An arginine on a surface loop lies at the heart of this site on the HIT domain-containing protein from Legionellales, among other basic residues and a partly hydrophobic C-terminal tail.

Target sequence: MFSIDERILNSSVFVCESRLSTVLVKNDSRFPWLLLVPRVEGVQEITQLSPKQQLVLMEEIDLFSRVLQACCEPDKLNIGALGNIVSQLHIHIVARFKTDIAWPHSVWQPLADSCSYDLQTLEIFIGRIKEQITCLSRPADLLLFPK

Starting minibinder, 71 residues: GLSPKEQRIVKLGKKALKKLKAFAKVVREARGDKNPDNLDISLADVNISDEILDKYDEARDALDELFAEMA

Predicted complex (target, then binder):
């Protein structure tokens, strides 16, 4: 049975289930930040996914990148799979702005304490994400995204 | 009676339902659930195999065909 590392769960909020991945928002209001966790047991690296799983993962990275672009209109996206602290494979997609607190440096460095979203702001952001998923997905794909 | 277009929609709907049931079956098997009446297609705790992805794709393609006919 597949499960997500508690450290990911404790620092993020559920958005939806895509075909391969569980999609979450990292709870840090300084950066619009999605996590994609492929639901494949025991994998820590992309190279451990099958070719089919890798293709689907790339399609999901593309979709959720475009969702984040539509929601936030960032100056750049930063996309990465690190795993130095939590080894379970998870893909970061981060909207970056020239005005954000870390620009031009990565968000994967020691920074000041993160700022959690207030609940209403987070609910609005997740709602916008779900609206953009609807706009950018095939109609059939919507059957598998949770409400 | 149904028009020819409506008959095609009904046929495509039956095909899509069949593919969704096949997808639900592989999800159920991956979850270890033996209940054939359980049509839950939640993937939250399911290890996603190539077979699950293939059955998902078949269901998606059938639904896409149905929606194209309904357009």

The binder meets that arginine, Arg19, and its neighbours through a loop and its second helix. All structures and outcomes here are computed, not measured. Each variant mutates the best binder so far, called the reference, and its mutations are kept only if it becomes the new reference.

## Variant 1: Asp50Ser

Asp50, in helix 2, hydrogen-bonds to target Ser50 and rests against target Lys52. The serine variant underperforms in silico. It keeps the hydrogen bond but loses the lysine contact, suggesting that a negative charge is useful here.

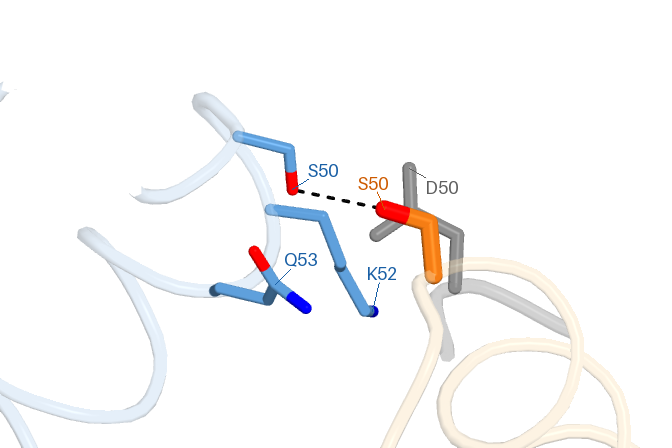
Asp50Ser, with the old side chain gray, the new one orange, and target Ser50, Lys52 and Gln53 blue. These views use one predicted model apiece and draw its polar contacts as dashes; the discussion ignores those that don't recur across predictions.

## Variant 2: Val46Tyr

Loop residue Val46 only grazes target Phe2 and Arg39. Tyrosine comes out behind in the prediction. The ring engages them no better, and binder Leu43 loses its backbone hydrogen bond to target Arg39, so the bulk may distort the loop.

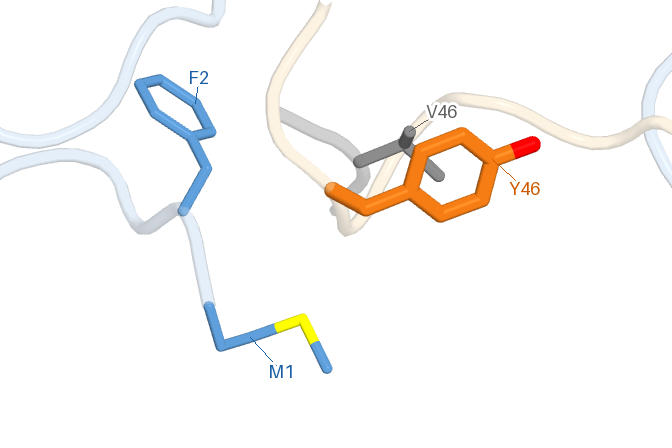
Val46Tyr beside target Met1 and Phe2.

## Variant 3: Ser42Asn

Ser42, also in the loop, has no lasting contact with the target. Asparagine outperforms it by a wide margin in silico, and this variant becomes the reference. The new side chain finds no steady partner either, so the contacts do not explain the gain.

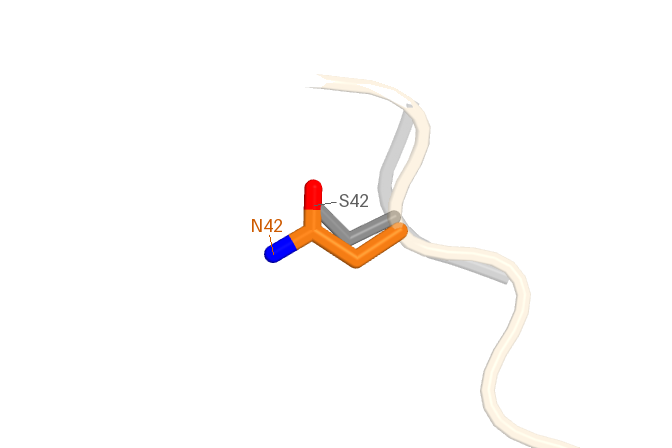
Ser42Asn, with no target residue near enough to draw.

## Variant 4: Leu43Gly + Tyr56His

In the loop, Leu43 touches target Phe145 and bonds through its backbone to Arg39. Tyr56, in helix 2, lies against target Arg19, Leu144 and Phe145 and hydrogen-bonds to Asp141. The prediction is about level, leaving the reference unchanged. Glycine keeps the backbone bond, while histidine preserves the ring's packing and hydrogen-bonds to target Arg19, which may explain the tolerance.

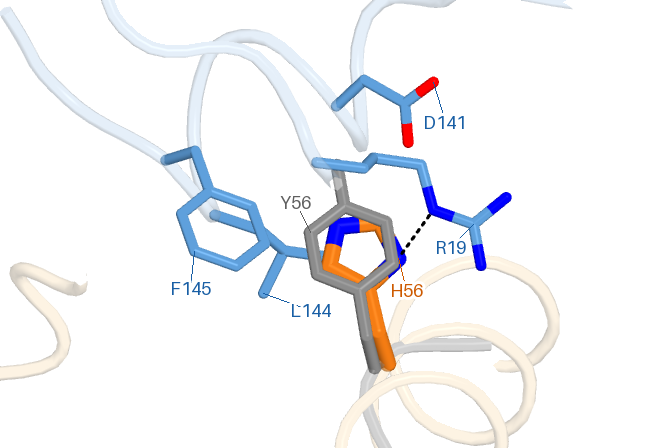
Tyr56His among target Arg19, Asp141, Leu144 and Phe145.

## Variant 5: Asp45Lys

The loop's Asp45 touches target Met1 and pairs backbone to backbone with Phe2. With lysine, the design underperforms in silico. These contacts survive, but a positive charge may be unwelcome so near the target's amino terminus.

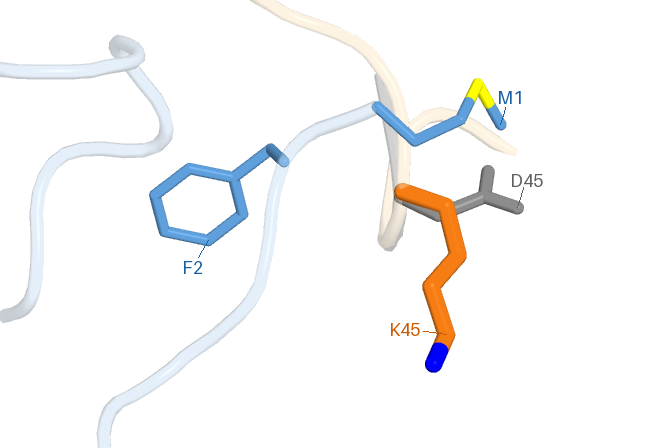
Asp45Lys next to target Met1 and Phe2.

## Variant 6: Asn47Asp

Asn47, in the loop, leans on target Glu41 and hydrogen-bonds to its backbone. The variant comes out far behind in the prediction. Aspartate retains these contacts, but its short side chain holds a negative charge close to the glutamate, making repulsion the likely cause.

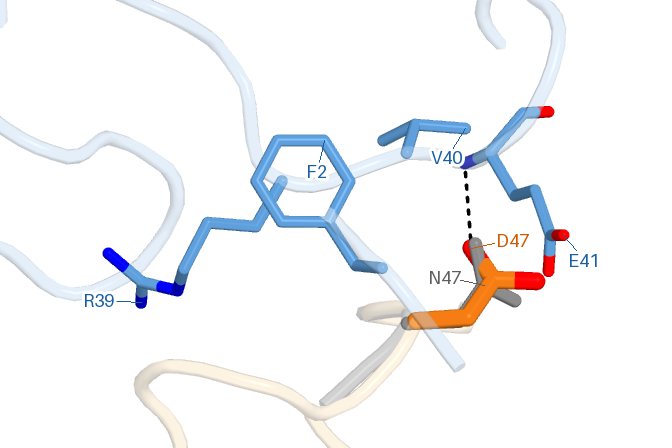
Asn47Asp with target Phe2, Arg39, Val40 and Glu41.

## Variant 7: Asp45Gly + Ile48Thr

Asp45 contacts target Met1 and Phe2. Further along the loop, Ile48 nestles against target Leu20 and Arg39, its backbone bonding to Arg39 and Gln53. The pair comes out ahead in the prediction and joins Ser42Asn in the reference. The backbone bonds persist, glycine gives up target Met1, and threonine adds a hydrogen bond to Arg39 while still touching Leu20. A small polar side chain may suit this mixed surface, though neither mutation can be credited alone.

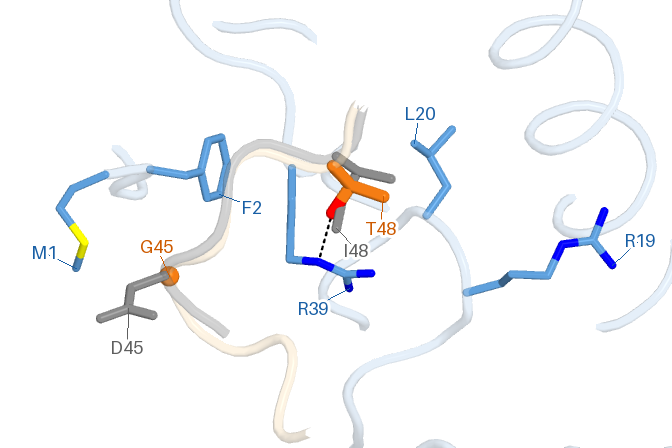
Asp45Gly + Ile48Thr with target Met1, Phe2, Arg19, Leu20 and Arg39.

## Variant 8: Ile41Thr

Loop residue Ile41 makes a hydrophobic contact with target Leu144. In silico, threonine underperforms heavily. It has no stable target contact, and binder Phe23 and Tyr56 also let go of that leucine, suggesting that isoleucine holds a hydrophobic cluster together.

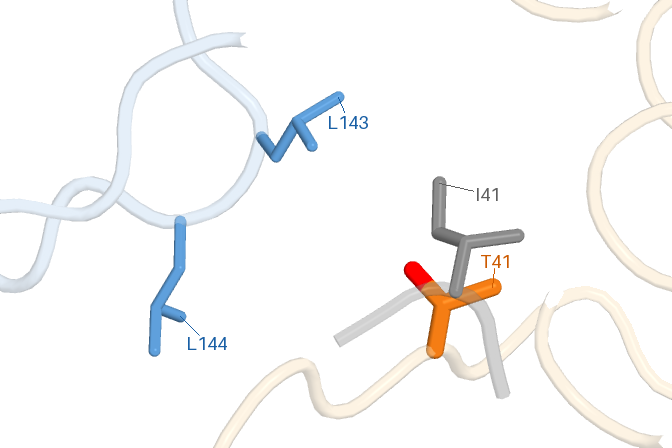
Ile41Thr near target Leu143 and Leu144.

## Variant 9: Thr48Trp

The loop's Thr48 touches target Leu20 and hydrogen-bonds to Arg39. The prediction puts tryptophan behind. It reaches target Phe145 and the Arg19 backbone, but threonine's extra bond to Arg39 disappears and binder Ile41, Leu43 and Ala44 lose contacts. The large ring probably displaces the loop.

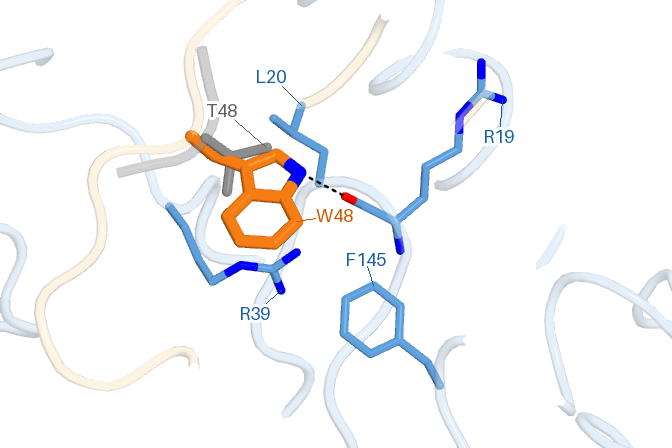
Thr48Trp among target Arg19, Leu20, Arg39 and Phe145.

## Variant 10: Leu43Gln + Arg60Trp

Leu43 now lies along target Arg39, to which its backbone bonds. Arg60, in helix 2, forms a salt bridge with target Asp141 and touches Arg19, Arg138, Ala140 and Leu144. This variant falls far behind in the prediction. Glutamine trades target Arg39 for Leu143, and tryptophan meets only target Pro139 and Ala140. Losing the loop anchor, the salt bridge or both could be responsible.

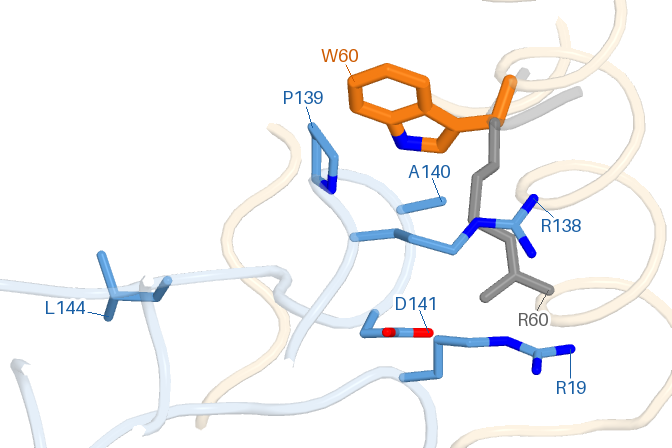
Arg60Trp with target Arg19, Arg138, Pro139, Ala140, Asp141 and Leu144.

## Variant 11: Asn47Ser + Asp64Thr

The loop's Asn47 bonds to the backbone of target Glu41. Asp64, in helix 2, pairs with target Arg138 and bonds to the Ala140 backbone. Together the mutations underperform in silico. Serine keeps its hydrogen bond, whereas threonine merely brushes target Ala140. The lost polar contacts may matter, but the two effects cannot be separated.

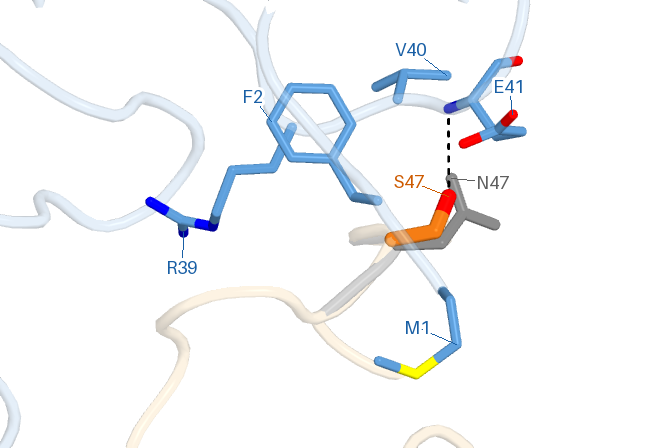
Asn47Ser near target Arg39, Val40 and Glu41.

## Variant 12: Tyr56Ile

From helix 2, Tyr56 contacts target Arg19, Asp141, Leu144 and Phe145. Isoleucine underperforms by a large margin in silico. The binder cannot be placed reliably, so its new contacts are unknown. A branched aliphatic side chain probably cannot replace a flat, polar ring between the target's arginine and tail.

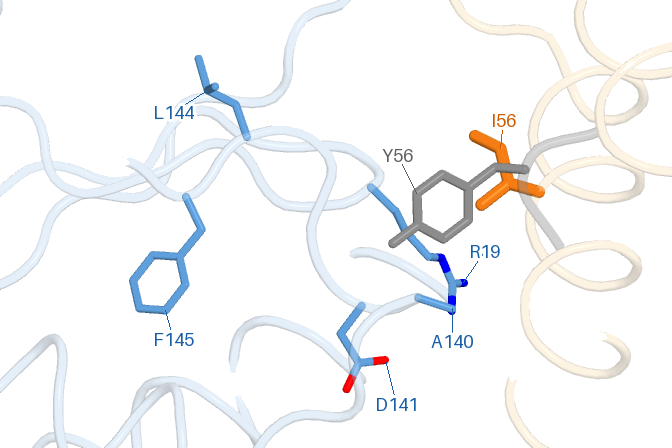
Tyr56Ile with target Arg19, Ala140, Asp141, Leu144 and Phe145.

## Variant 13: Ala44His + Asn47Glu

In the loop, Ala44 touches target Glu17, and Asn47 bonds to the backbone of target Glu41. The variant roughly ties in silico and is not kept. Histidine adds a hydrogen bond to target Glu17, and glutamate maintains the backbone bond. Being longer than aspartate, glutamate may hold its charge clear of target Glu41, or histidine may offset a penalty.

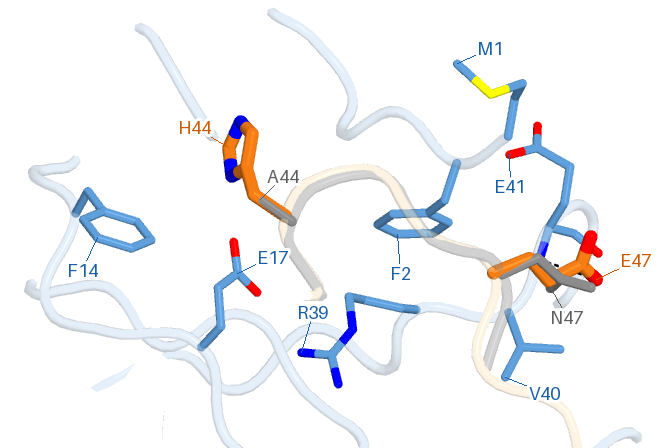
Ala44His + Asn47Glu with target residues including Glu17, Arg39 and Glu41.

## Variant 14: Val46Tyr

Val46, now beside a glycine in the loop, still only skims target Phe2 and Arg39. Tyrosine again comes out behind in the prediction. It reaches target Met1, but binder Leu43 once more loses its bond to target Arg39, consistent with a distorted loop.

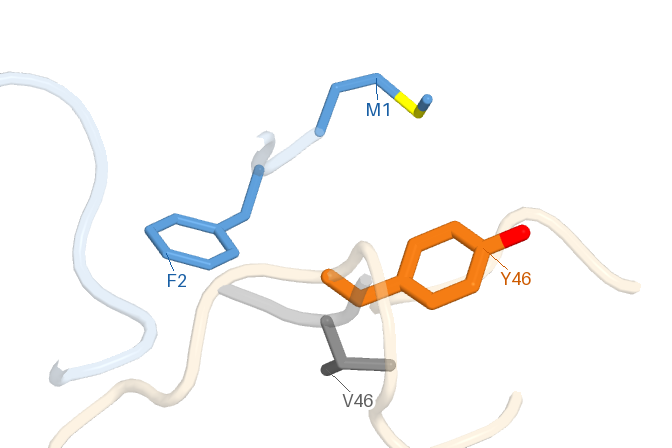
Val46Tyr alongside target Met1 and Phe2.

## Variant 15: Asp57Asn

Asp57, in helix 2, forms salt bridges with target Arg19 and Lys52. Its neutral counterpart underperforms in silico. Only a hydrogen bond to the arginine remains, and since the shape hardly changes, the missing charge is the likely reason.

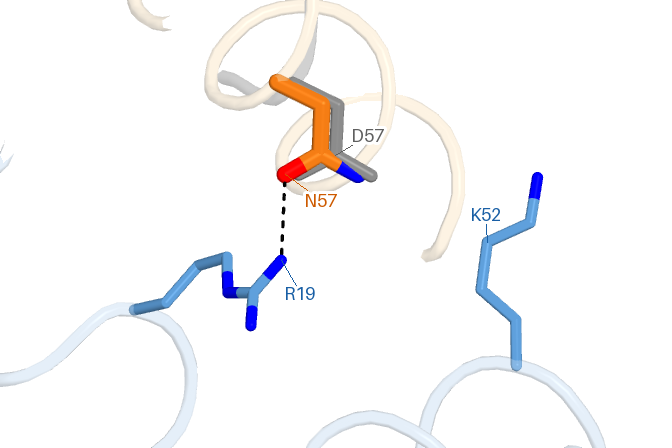
Asp57Asn with target Arg19 and Lys52.

## Variant 16: Leu20Val + Asp50Gly

The binder's Leu20, in helix 1, scarcely reaches target Leu144, while Asp50 engages target Ser50 and Lys52. The prediction places this variant behind. Valine has no steady target contact, and glycine only grazes target Gln53. Removing the aspartate plausibly hurts, as with Asp50Ser, though valine may contribute.

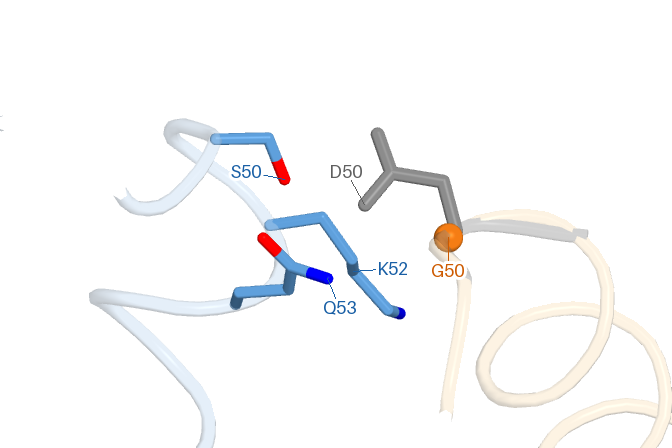
Asp50Gly near target Ser50, Lys52 and Gln53.

## Variant 17: Arg60Tyr + Phe67Ser

Arg60 pairs with target Asp141 but sits near the like charges of Arg19 and Arg138. Phe67, further along helix 2, covers target Pro139, Ala140 and Leu143. The result is about even in silico, so the reference stands. Tyrosine lies against target Arg138, Ala140 and Asp141, serine disengages, and binder Asp61 and Asp64 lose their salt bridges to target Arg138. Relief of repulsion may balance these losses.

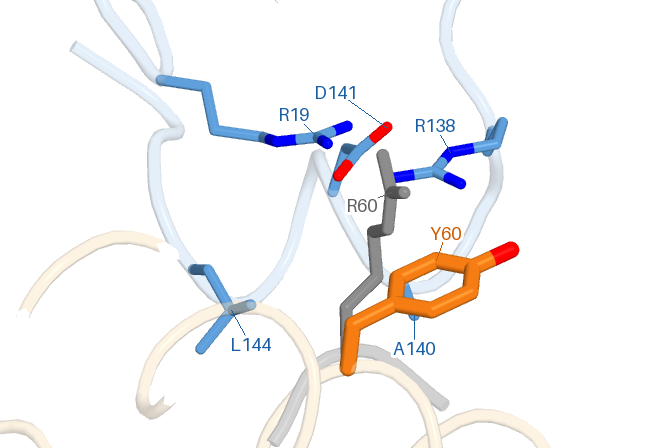
Arg60Tyr among target Arg19, Arg138, Ala140, Asp141 and Leu144.

## Variant 18: Leu53Asn + Asp54Ala

In helix 2, Leu53 nests among target Arg19, Lys52, Gln53 and Val56, and Asp54 forms a salt bridge with target Lys52. The variant ends far behind in the prediction, with no trustworthy binding geometry. The likely cost is lost hydrophobic packing, lost charge pairing or both.

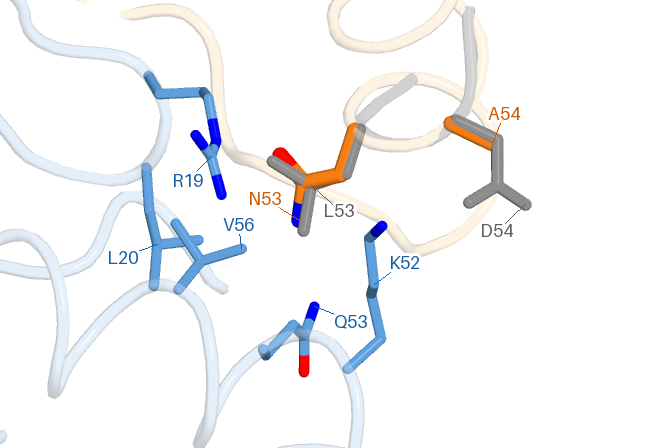
Leu53Asn + Asp54Ala laid onto the reference pose, with target Arg19, Leu20, Lys52, Gln53 and Val56.

## What the predictions favor

The best design is variant 7, which carries Ser42Asn + Asp45Gly + Ile48Thr. It far outperforms the start in silico, and its interface is predicted with confidence.

Final sequence: GLSPKEQRIVKLGKKALKKLKAFAKVVREARGDKNPDNLDINLAGVNTSDEILDKYDEARDALDELFAEMA

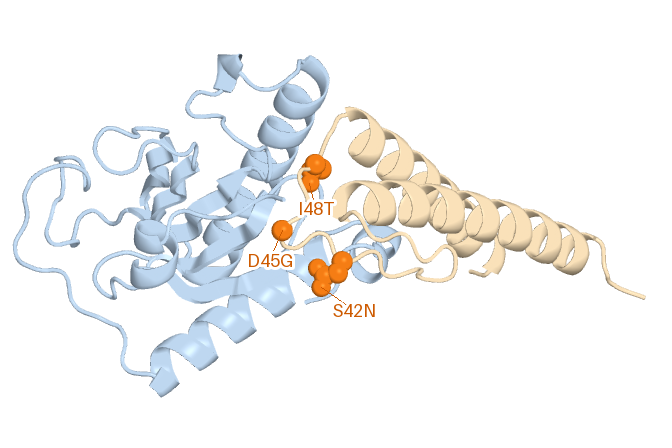
The final complex, with the target pale blue, the binder pale orange and side chains that differ from the start as orange spheres.

Along binder helix 2, the predictions favor acids at 50 and 57, facing the target's basic patch of Lys52 and Arg19, and a polar aromatic ring at 56. Hydrophobic Leu53 and acidic Asp54 appear important, though they are tested only together. Positions 60 and 67 tolerate at least one joint replacement.

In the binder loop, they favor hydrophobic Ile41 against target Leu144, and glycine at 45 together with threonine at 48, with backbone bonds to target Phe2 and Arg39 intact. Asparagine is strongly preferred to serine at 42 for unclear reasons, although it touches target Pro146 in the final model. The choices to avoid are bulky rings at 46 and 48, lysine at 45, and especially threonine at 41, aspartate at 47 and isoleucine at 56.